# An antibody Fv against a Thermobifida GntR-type helix-turn-helix domain

The starting design is an antibody Fv modelled against an HTH gntR-type domain-containing protein from Thermobifida, of which the sequence here may be just one domain.

Target: MEWTVPSDRYGPDTDIDAEAADPVWVQLASILAARIVAGRYQRGRVIPSENQVIGEFGVARSTVRKAVKLLVEEGLVRTVHGRGSYVREDLDV

Starting Fv: VH: EVKLVESGGGLVKPGGSLKLSCAASGFTFNNPLMSWVRQTADKRLEWVASIDFGGNADYSGSVKGRFTISRDIARNILYLQMSSLRSEDTAMYYCARTEKIYGALVHWGQGTLVTVSS VL: DVVVTQTPLSLPVSLGDQASISCRSSEVVQDSGGEIWLEWYLQKPGQSPKLLIYKASNRFPGVPDRFSGSGSGTDFTLKISRVEAEDLGVYYCFDTIHEDQKFGGGTKLEIK

Heavy-chain residues carry the prefix H:, light-chain residues L:, and target residues none. Numbering runs sequentially along each chain. All structures are computed, and every verdict on binding is a prediction from a modelled interface, with nothing measured.

CDR-H2 sits where the target's V59–A60 loop enters the helix beginning at R61. H:D52, H:N56, H:A57 and H:D58 make hydrogen bonds along this stretch, while H:F53 reaches A18. From the other heavy-chain loops, H:L33 rests against A60 and H:K100 meets E56 and F57.

The light chain covers the neighbouring surface. In CDR-L1, L:D31 hydrogen-bonds to S49 and L:W37 lies against N51 and Q52. In CDR-L3, the backbone of L:T96 bonds to N51 and R61, and L:E99 forms a salt bridge with R65. Each variant is built on, and compared with, the best design so far, called the parent.

## CDR-H2 and CDR-L1 at the target's helices

H:D52→F is predicted to bind far worse. The parent's aspartate fits against V59 and A60, hydrogen-bonding to the A60 backbone and to T63. The variant has no reliable pose, so its contacts are unknown, but a phenyl ring cannot make those bonds and probably needs more room.

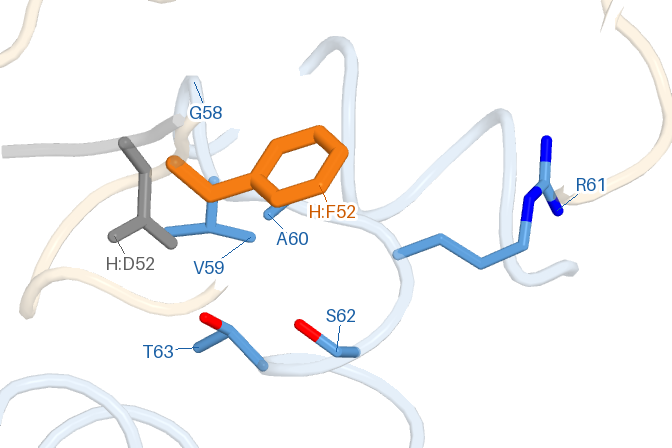
H:D52→F laid onto the parent's pose near V59, A60 and T63, with the old side chain gray, the new one orange and target residues blue. These views use one predicted model apiece and draw its polar contacts as dashes; the text counts only contacts that most of the models share.

The pair H:D52→Q/H:F53→L is computed to be strongly unfavorable. Again the complex cannot be placed with confidence. Glutamine is polar but longer than aspartate and uncharged, which may spoil the bonding to A60 and T63. Leucine also changes the surface offered to A18, so neither mutation can be blamed alone.

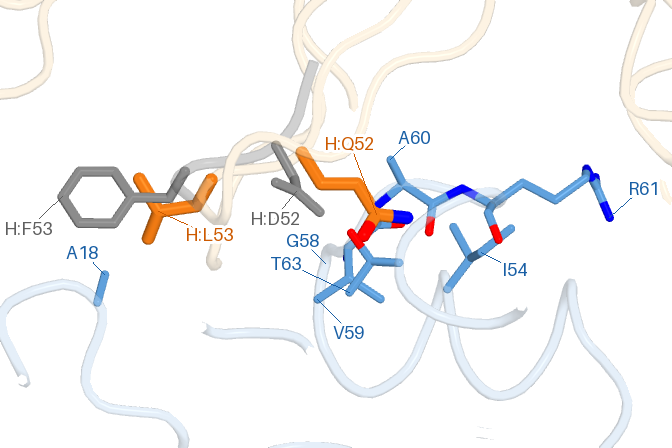
H:D52→Q/H:F53→L overlaid on the parent's pose, with A18, V59, A60 and T63.

In CDR-L1, L:W37→H comes out far behind in the prediction. Tryptophan gives N51 and Q52 a broad, flat face to lie against. With histidine no dependable binding mode emerges, suggesting that a smaller, more polar ring is an inadequate substitute.

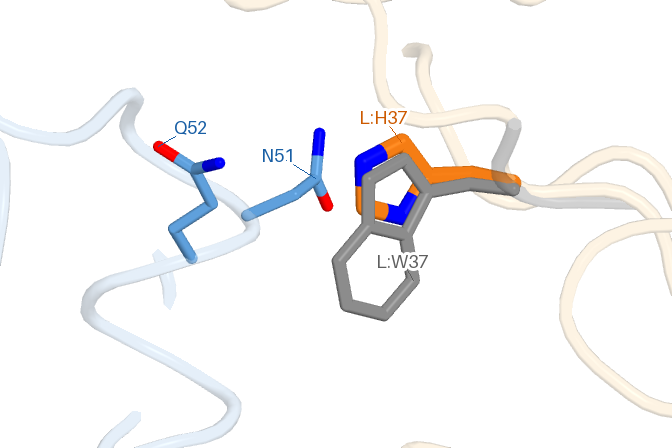
L:W37→H beside target residues N51 and Q52.

H:N56→H is predicted to be deleterious. The asparagine hydrogen-bonds to T63 and K66. Histidine keeps the bond to T63 and leans against both T63 and W25, but lets go of K66. The added ring contact apparently does not repay the loss of an amide that suits both polar partners.

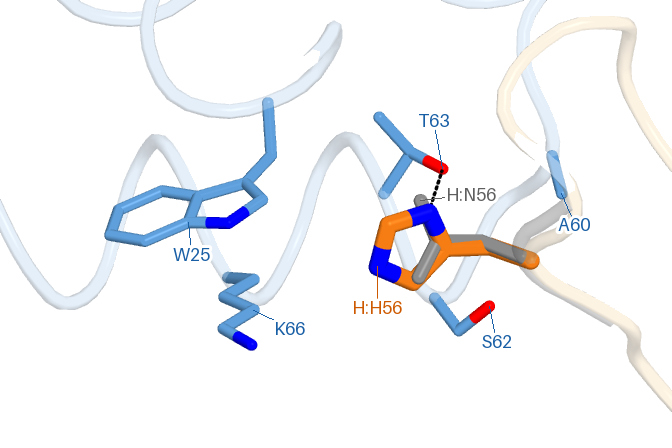
H:N56→H with W25, T63 and K66.

With L:D31→Y, predicted binding is much worse. The aspartate sits against S49 and hydrogen-bonds to it, just ahead of the helix bearing N51. The tyrosine variant yields no trustworthy pose. Its hydroxyl lies at the end of a long, rigid ring, probably too far out to take over from the carboxylate.

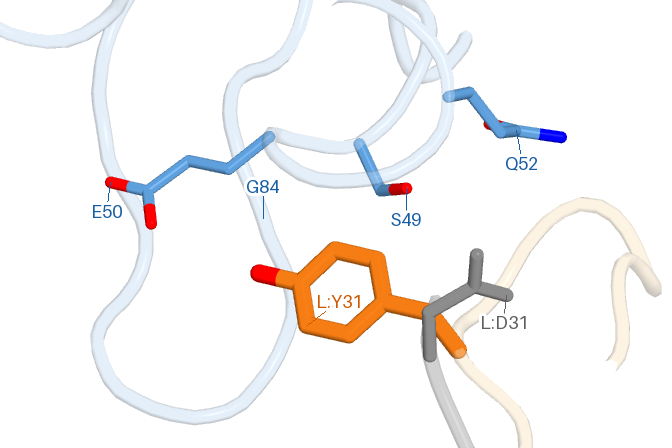
L:D31→Y among S49, E50, Q52 and G84.

H:D58→S/L:W37→H is computed to be highly unfavorable. In the parent, H:D58 touches R61 and bonds to the backbone of R61 and S62, as well as to the S62 side chain. The variant's placement is uncertain. Since L:W37→H already has a large effect by itself, this says little about serine at H:58.

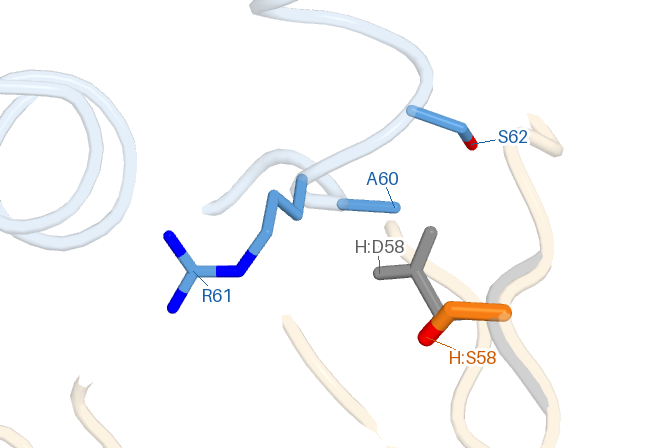
H:D58→S superimposed on the parent's pose, next to A60, R61 and S62.

## The CDR-L1 and CDR-H3 loops, and the helix start at R61

L:G33→Q comes out ahead in the prediction. Glycine only grazes Q52, whereas glutamine lies against it and reaches the I47 backbone with a hydrogen bond. Across the interface, H:K100 trades its packing against E56 for G58. The gain plausibly comes from putting an amide within reach of an available backbone group. This variant becomes the parent.

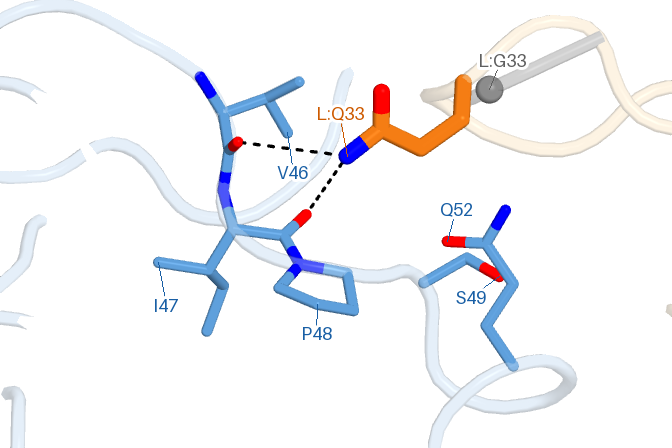
L:G33→Q with V46, I47, S49 and Q52.

H:D58→W is predicted to bind far worse, and no convincing complex results. Backbone NH groups in the first turn of a helix lack partners within that helix, so the aspartate is well placed to cap R61 and S62. An indole cannot accept those bonds and adds considerable bulk.

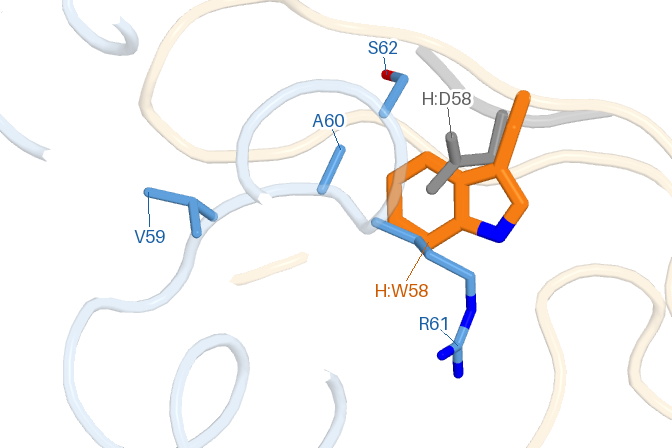
H:D58→W laid onto the parent's pose near A60, R61 and S62.

In CDR-H3, H:G103→S is predicted to be beneficial. The glycine has no consistent contact with the target, and the serine merely brushes G55. So little contact does not explain the result, though serine might restrain the loop. The mutation is carried forward alongside L:Q33.

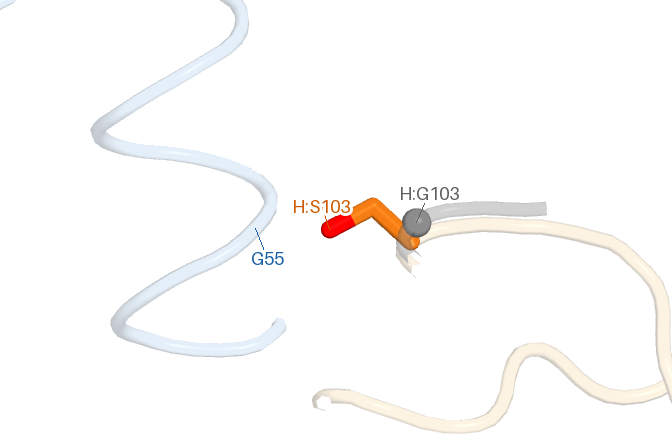
H:G103→S opposite target residue G55.

H:D58→R falls far behind in the prediction. The variant cannot be positioned reliably. Arginine replaces a short hydrogen-bond acceptor with a long, positive donor, which is a likely mismatch both for the exposed NH groups at the helix start and for the nearby R61.

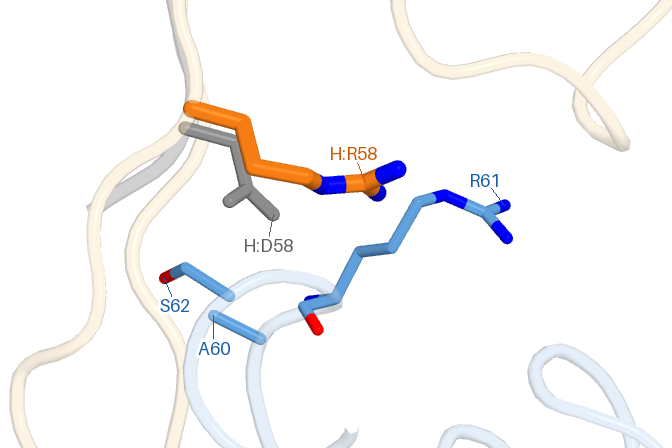
H:D58→R overlaid on the parent's pose, with A60, R61 and S62.

## The N51–Q52 face and the R61–S62 turn

L:W37→T is computed to be very unfavorable. Where tryptophan covers N51 and Q52, threonine only skims N51, and the surrounding contacts rearrange. L:T96 loses its backbone bond to N51, L:E35 loses a bond to Q52, and L:D31 no longer nestles against S49.

New bonds form from L:D31 to N51 and from L:S32 to the backbone of R83, which it now also rests against, but they do not compensate. Taken with the histidine result, this suggests that the large indole both supplies contact and holds its neighbours in register.

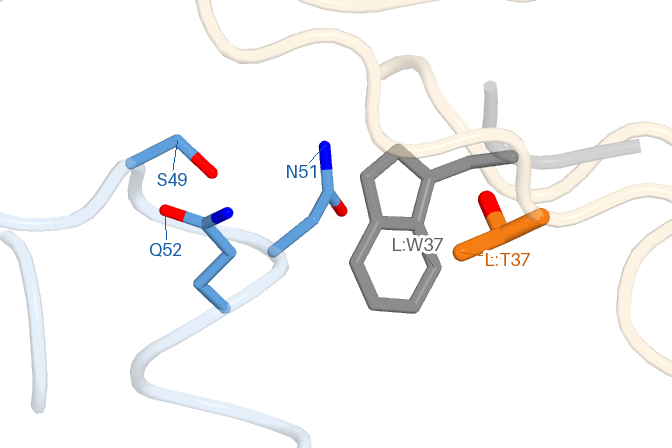
L:W37→T with S49, N51 and Q52.

Together, H:D58→H/L:Q33→T are predicted to bind much worse. No credible pose is available to inspect. Histidine removes the carboxylate facing R61 and S62, and threonine may be too short to reach the I47 backbone. The other H:58 substitutions make the histidine a likely cause, but the effect of threonine remains unresolved.

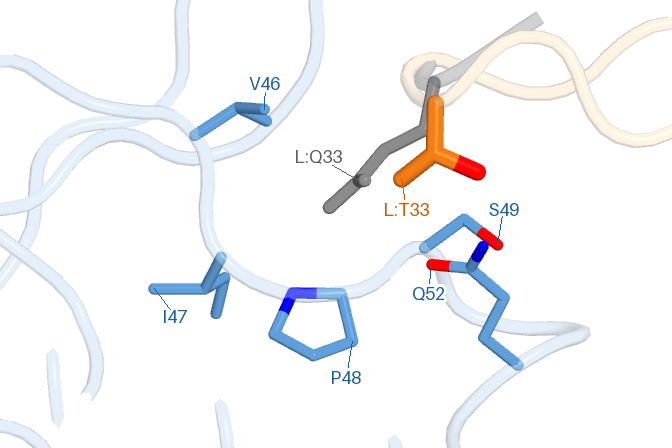
L:Q33→T superimposed on the parent's pose near V46, I47 and Q52.

H:D58→Y is predicted to be severely deleterious. It too leaves the binding mode undefined. Tyrosine can hydrogen-bond, but a single distant hydroxyl is unlikely to reproduce the close grip of aspartate on R61 and S62.

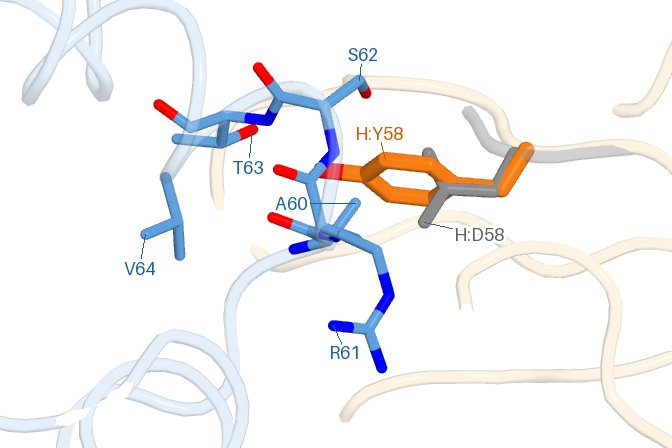
H:D58→Y laid onto the parent's pose beside R61, S62 and T63.

## The rim along CDR-L1

L:Q33→N is predicted to be neutral. Asparagine preserves the bond to the I47 backbone and the contact with Q52, and it adds a hydrogen bond to Q52. Either amide length seems to serve, and the extra bond brings no evident benefit. The parent keeps glutamine.

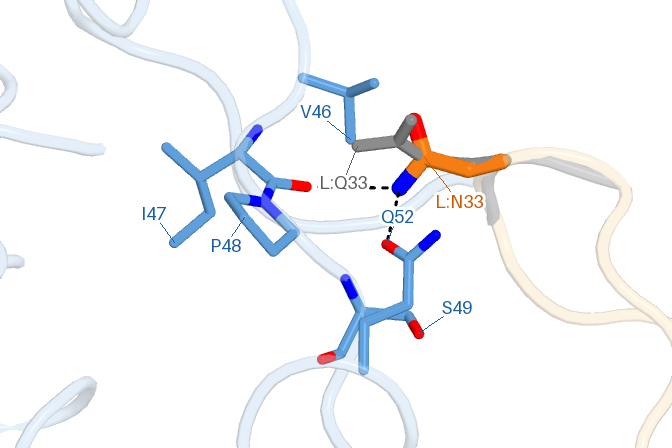
L:Q33→N with I47, S49 and Q52.

L:E35→K comes out about level in the prediction. Glutamate hydrogen-bonds to Q52, while lysine makes only a glancing contact with it. Tolerance of both the lost bond and the reversed charge suggests a peripheral, solvent-exposed interaction of little net value. Glutamate stays.

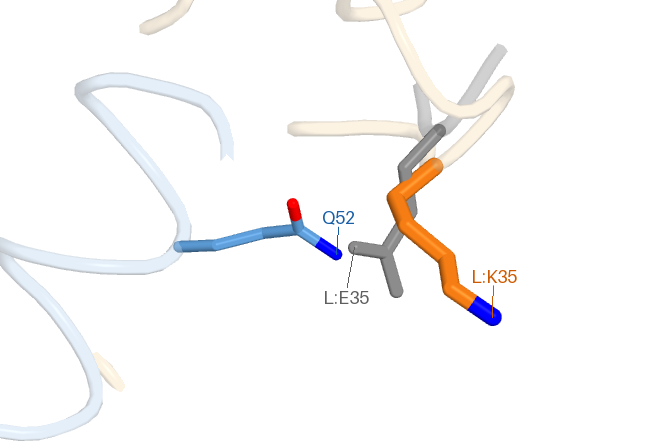
L:E35→K next to Q52.

## The R83–G84 strand and the A18 patch

H:F53→M/L:S32→H is computed to be favorable. Methionine keeps the contact that phenylalanine makes with A18. The serine only lightly touches V46, I47, S49, R83 and G84, whereas histidine settles against V46, S49, R83 and G84, spanning the target's loop and strand. Better filling of that space is an attractive explanation, but neither mutation is tested alone. Both pass into the new parent.

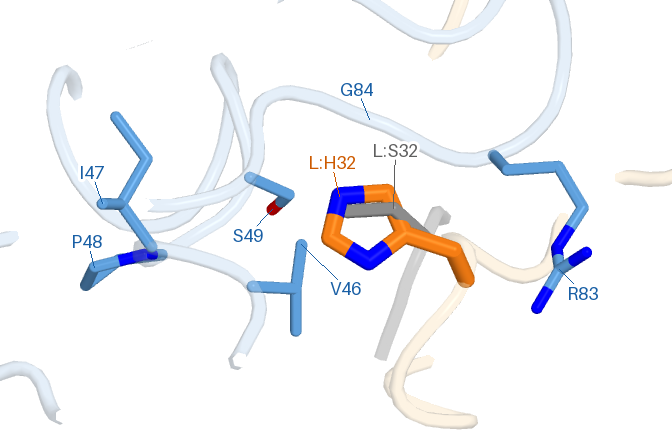
The L:S32→H site of this variant, with V46, S49, R83 and G84.

H:G54→Y is predicted to bind worse. Glycine is in marginal contact with V24, and tyrosine spreads across I16, A18, V24 and V59. H:D58 also gains contact with A60. However, H:M53 leaves A18, H:L33 leaves A60, and H:D52 loses its bond to T63. The ring seems to gain its hydrophobic surface by displacing interactions that matter more.

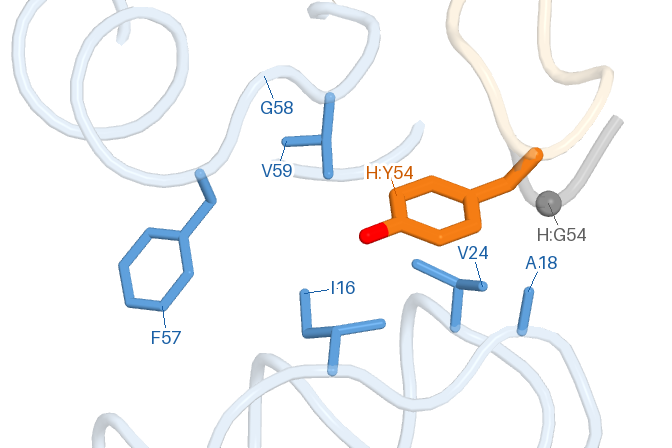
H:G54→Y among I16, A18, V24 and V59.

For H:D58→P, the prediction is again strongly unfavorable. The model offers no secure pose. Proline has no side-chain acceptor for R61 and S62, and it may also distort the backbone beside H:A57, which itself bonds to S62.

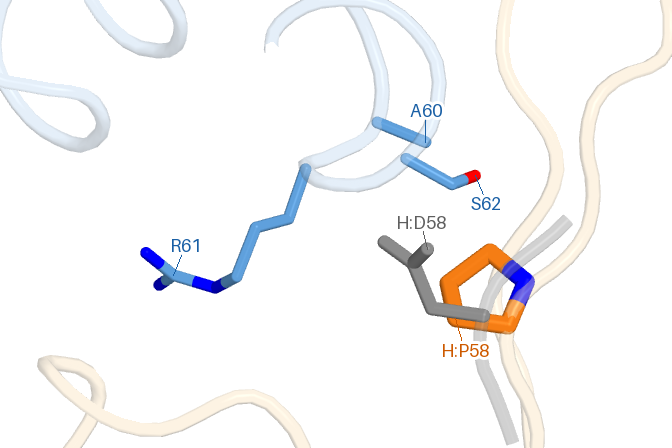
H:D58→P overlaid on the parent's pose, with A60, R61 and S62.

## The assembled interface

The best design carries H:F53→M/H:G103→S/L:S32→H/L:G33→Q. It is predicted to bind far better than the starting Fv, with a confidently modelled interface.

Final Fv: VH: EVKLVESGGGLVKPGGSLKLSCAASGFTFNNPLMSWVRQTADKRLEWVASIDMGGNADYSGSVKGRFTISRDIARNILYLQMSSLRSEDTAMYYCARTEKIYSALVHWGQGTLVTVSS VL: DVVVTQTPLSLPVSLGDQASISCRSSEVVQDHQGEIWLEWYLQKPGQSPKLLIYKASNRFPGVPDRFSGSGSGTDFTLKISRVEAEDLGVYYCFDTIHEDQKFGGGTKLEIK

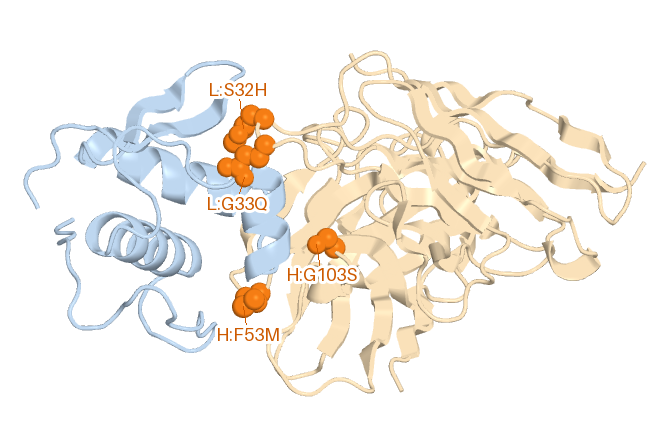
The whole final complex, with the target pale blue, the binder pale orange and the side chains that differ from the start as orange spheres.

The original hydrogen bonds from CDR-H2 remain, and L:H32 extends the contact toward R83 and G84. Some details shift: L:Q33 now lies against V46 and bonds to Q52 instead of I47, while H:K100 runs along E56, F57 and G58 without its initial hydrogen bond.

The predictions favor short, polar side chains facing the target's A60–K66 stretch: aspartate at H:52 and H:58, and asparagine at H:56. On the light chain they favor aspartate at L:31 for S49 and the full indole of L:W37 over N51 and Q52. H:L33, H:A57, H:K100, L:T96 and the L:E99 salt bridge accompany this core, although no variant tests them.

The computed gains lie around that core. L:33 suits an amide, either glutamine or asparagine, and H:103 prefers serine to glycine. Histidine at L:32 and methionine at H:53 are favored as a pair, and L:35 accepts either charge.

The predictions argue against rings in place of the short polar residues at H:52, H:56, H:58 and L:31, against arginine or proline at H:58, and against shrinking L:W37. They also disfavor tyrosine at H:54, where new contact comes at the expense of the existing fit around A18, A60 and T63.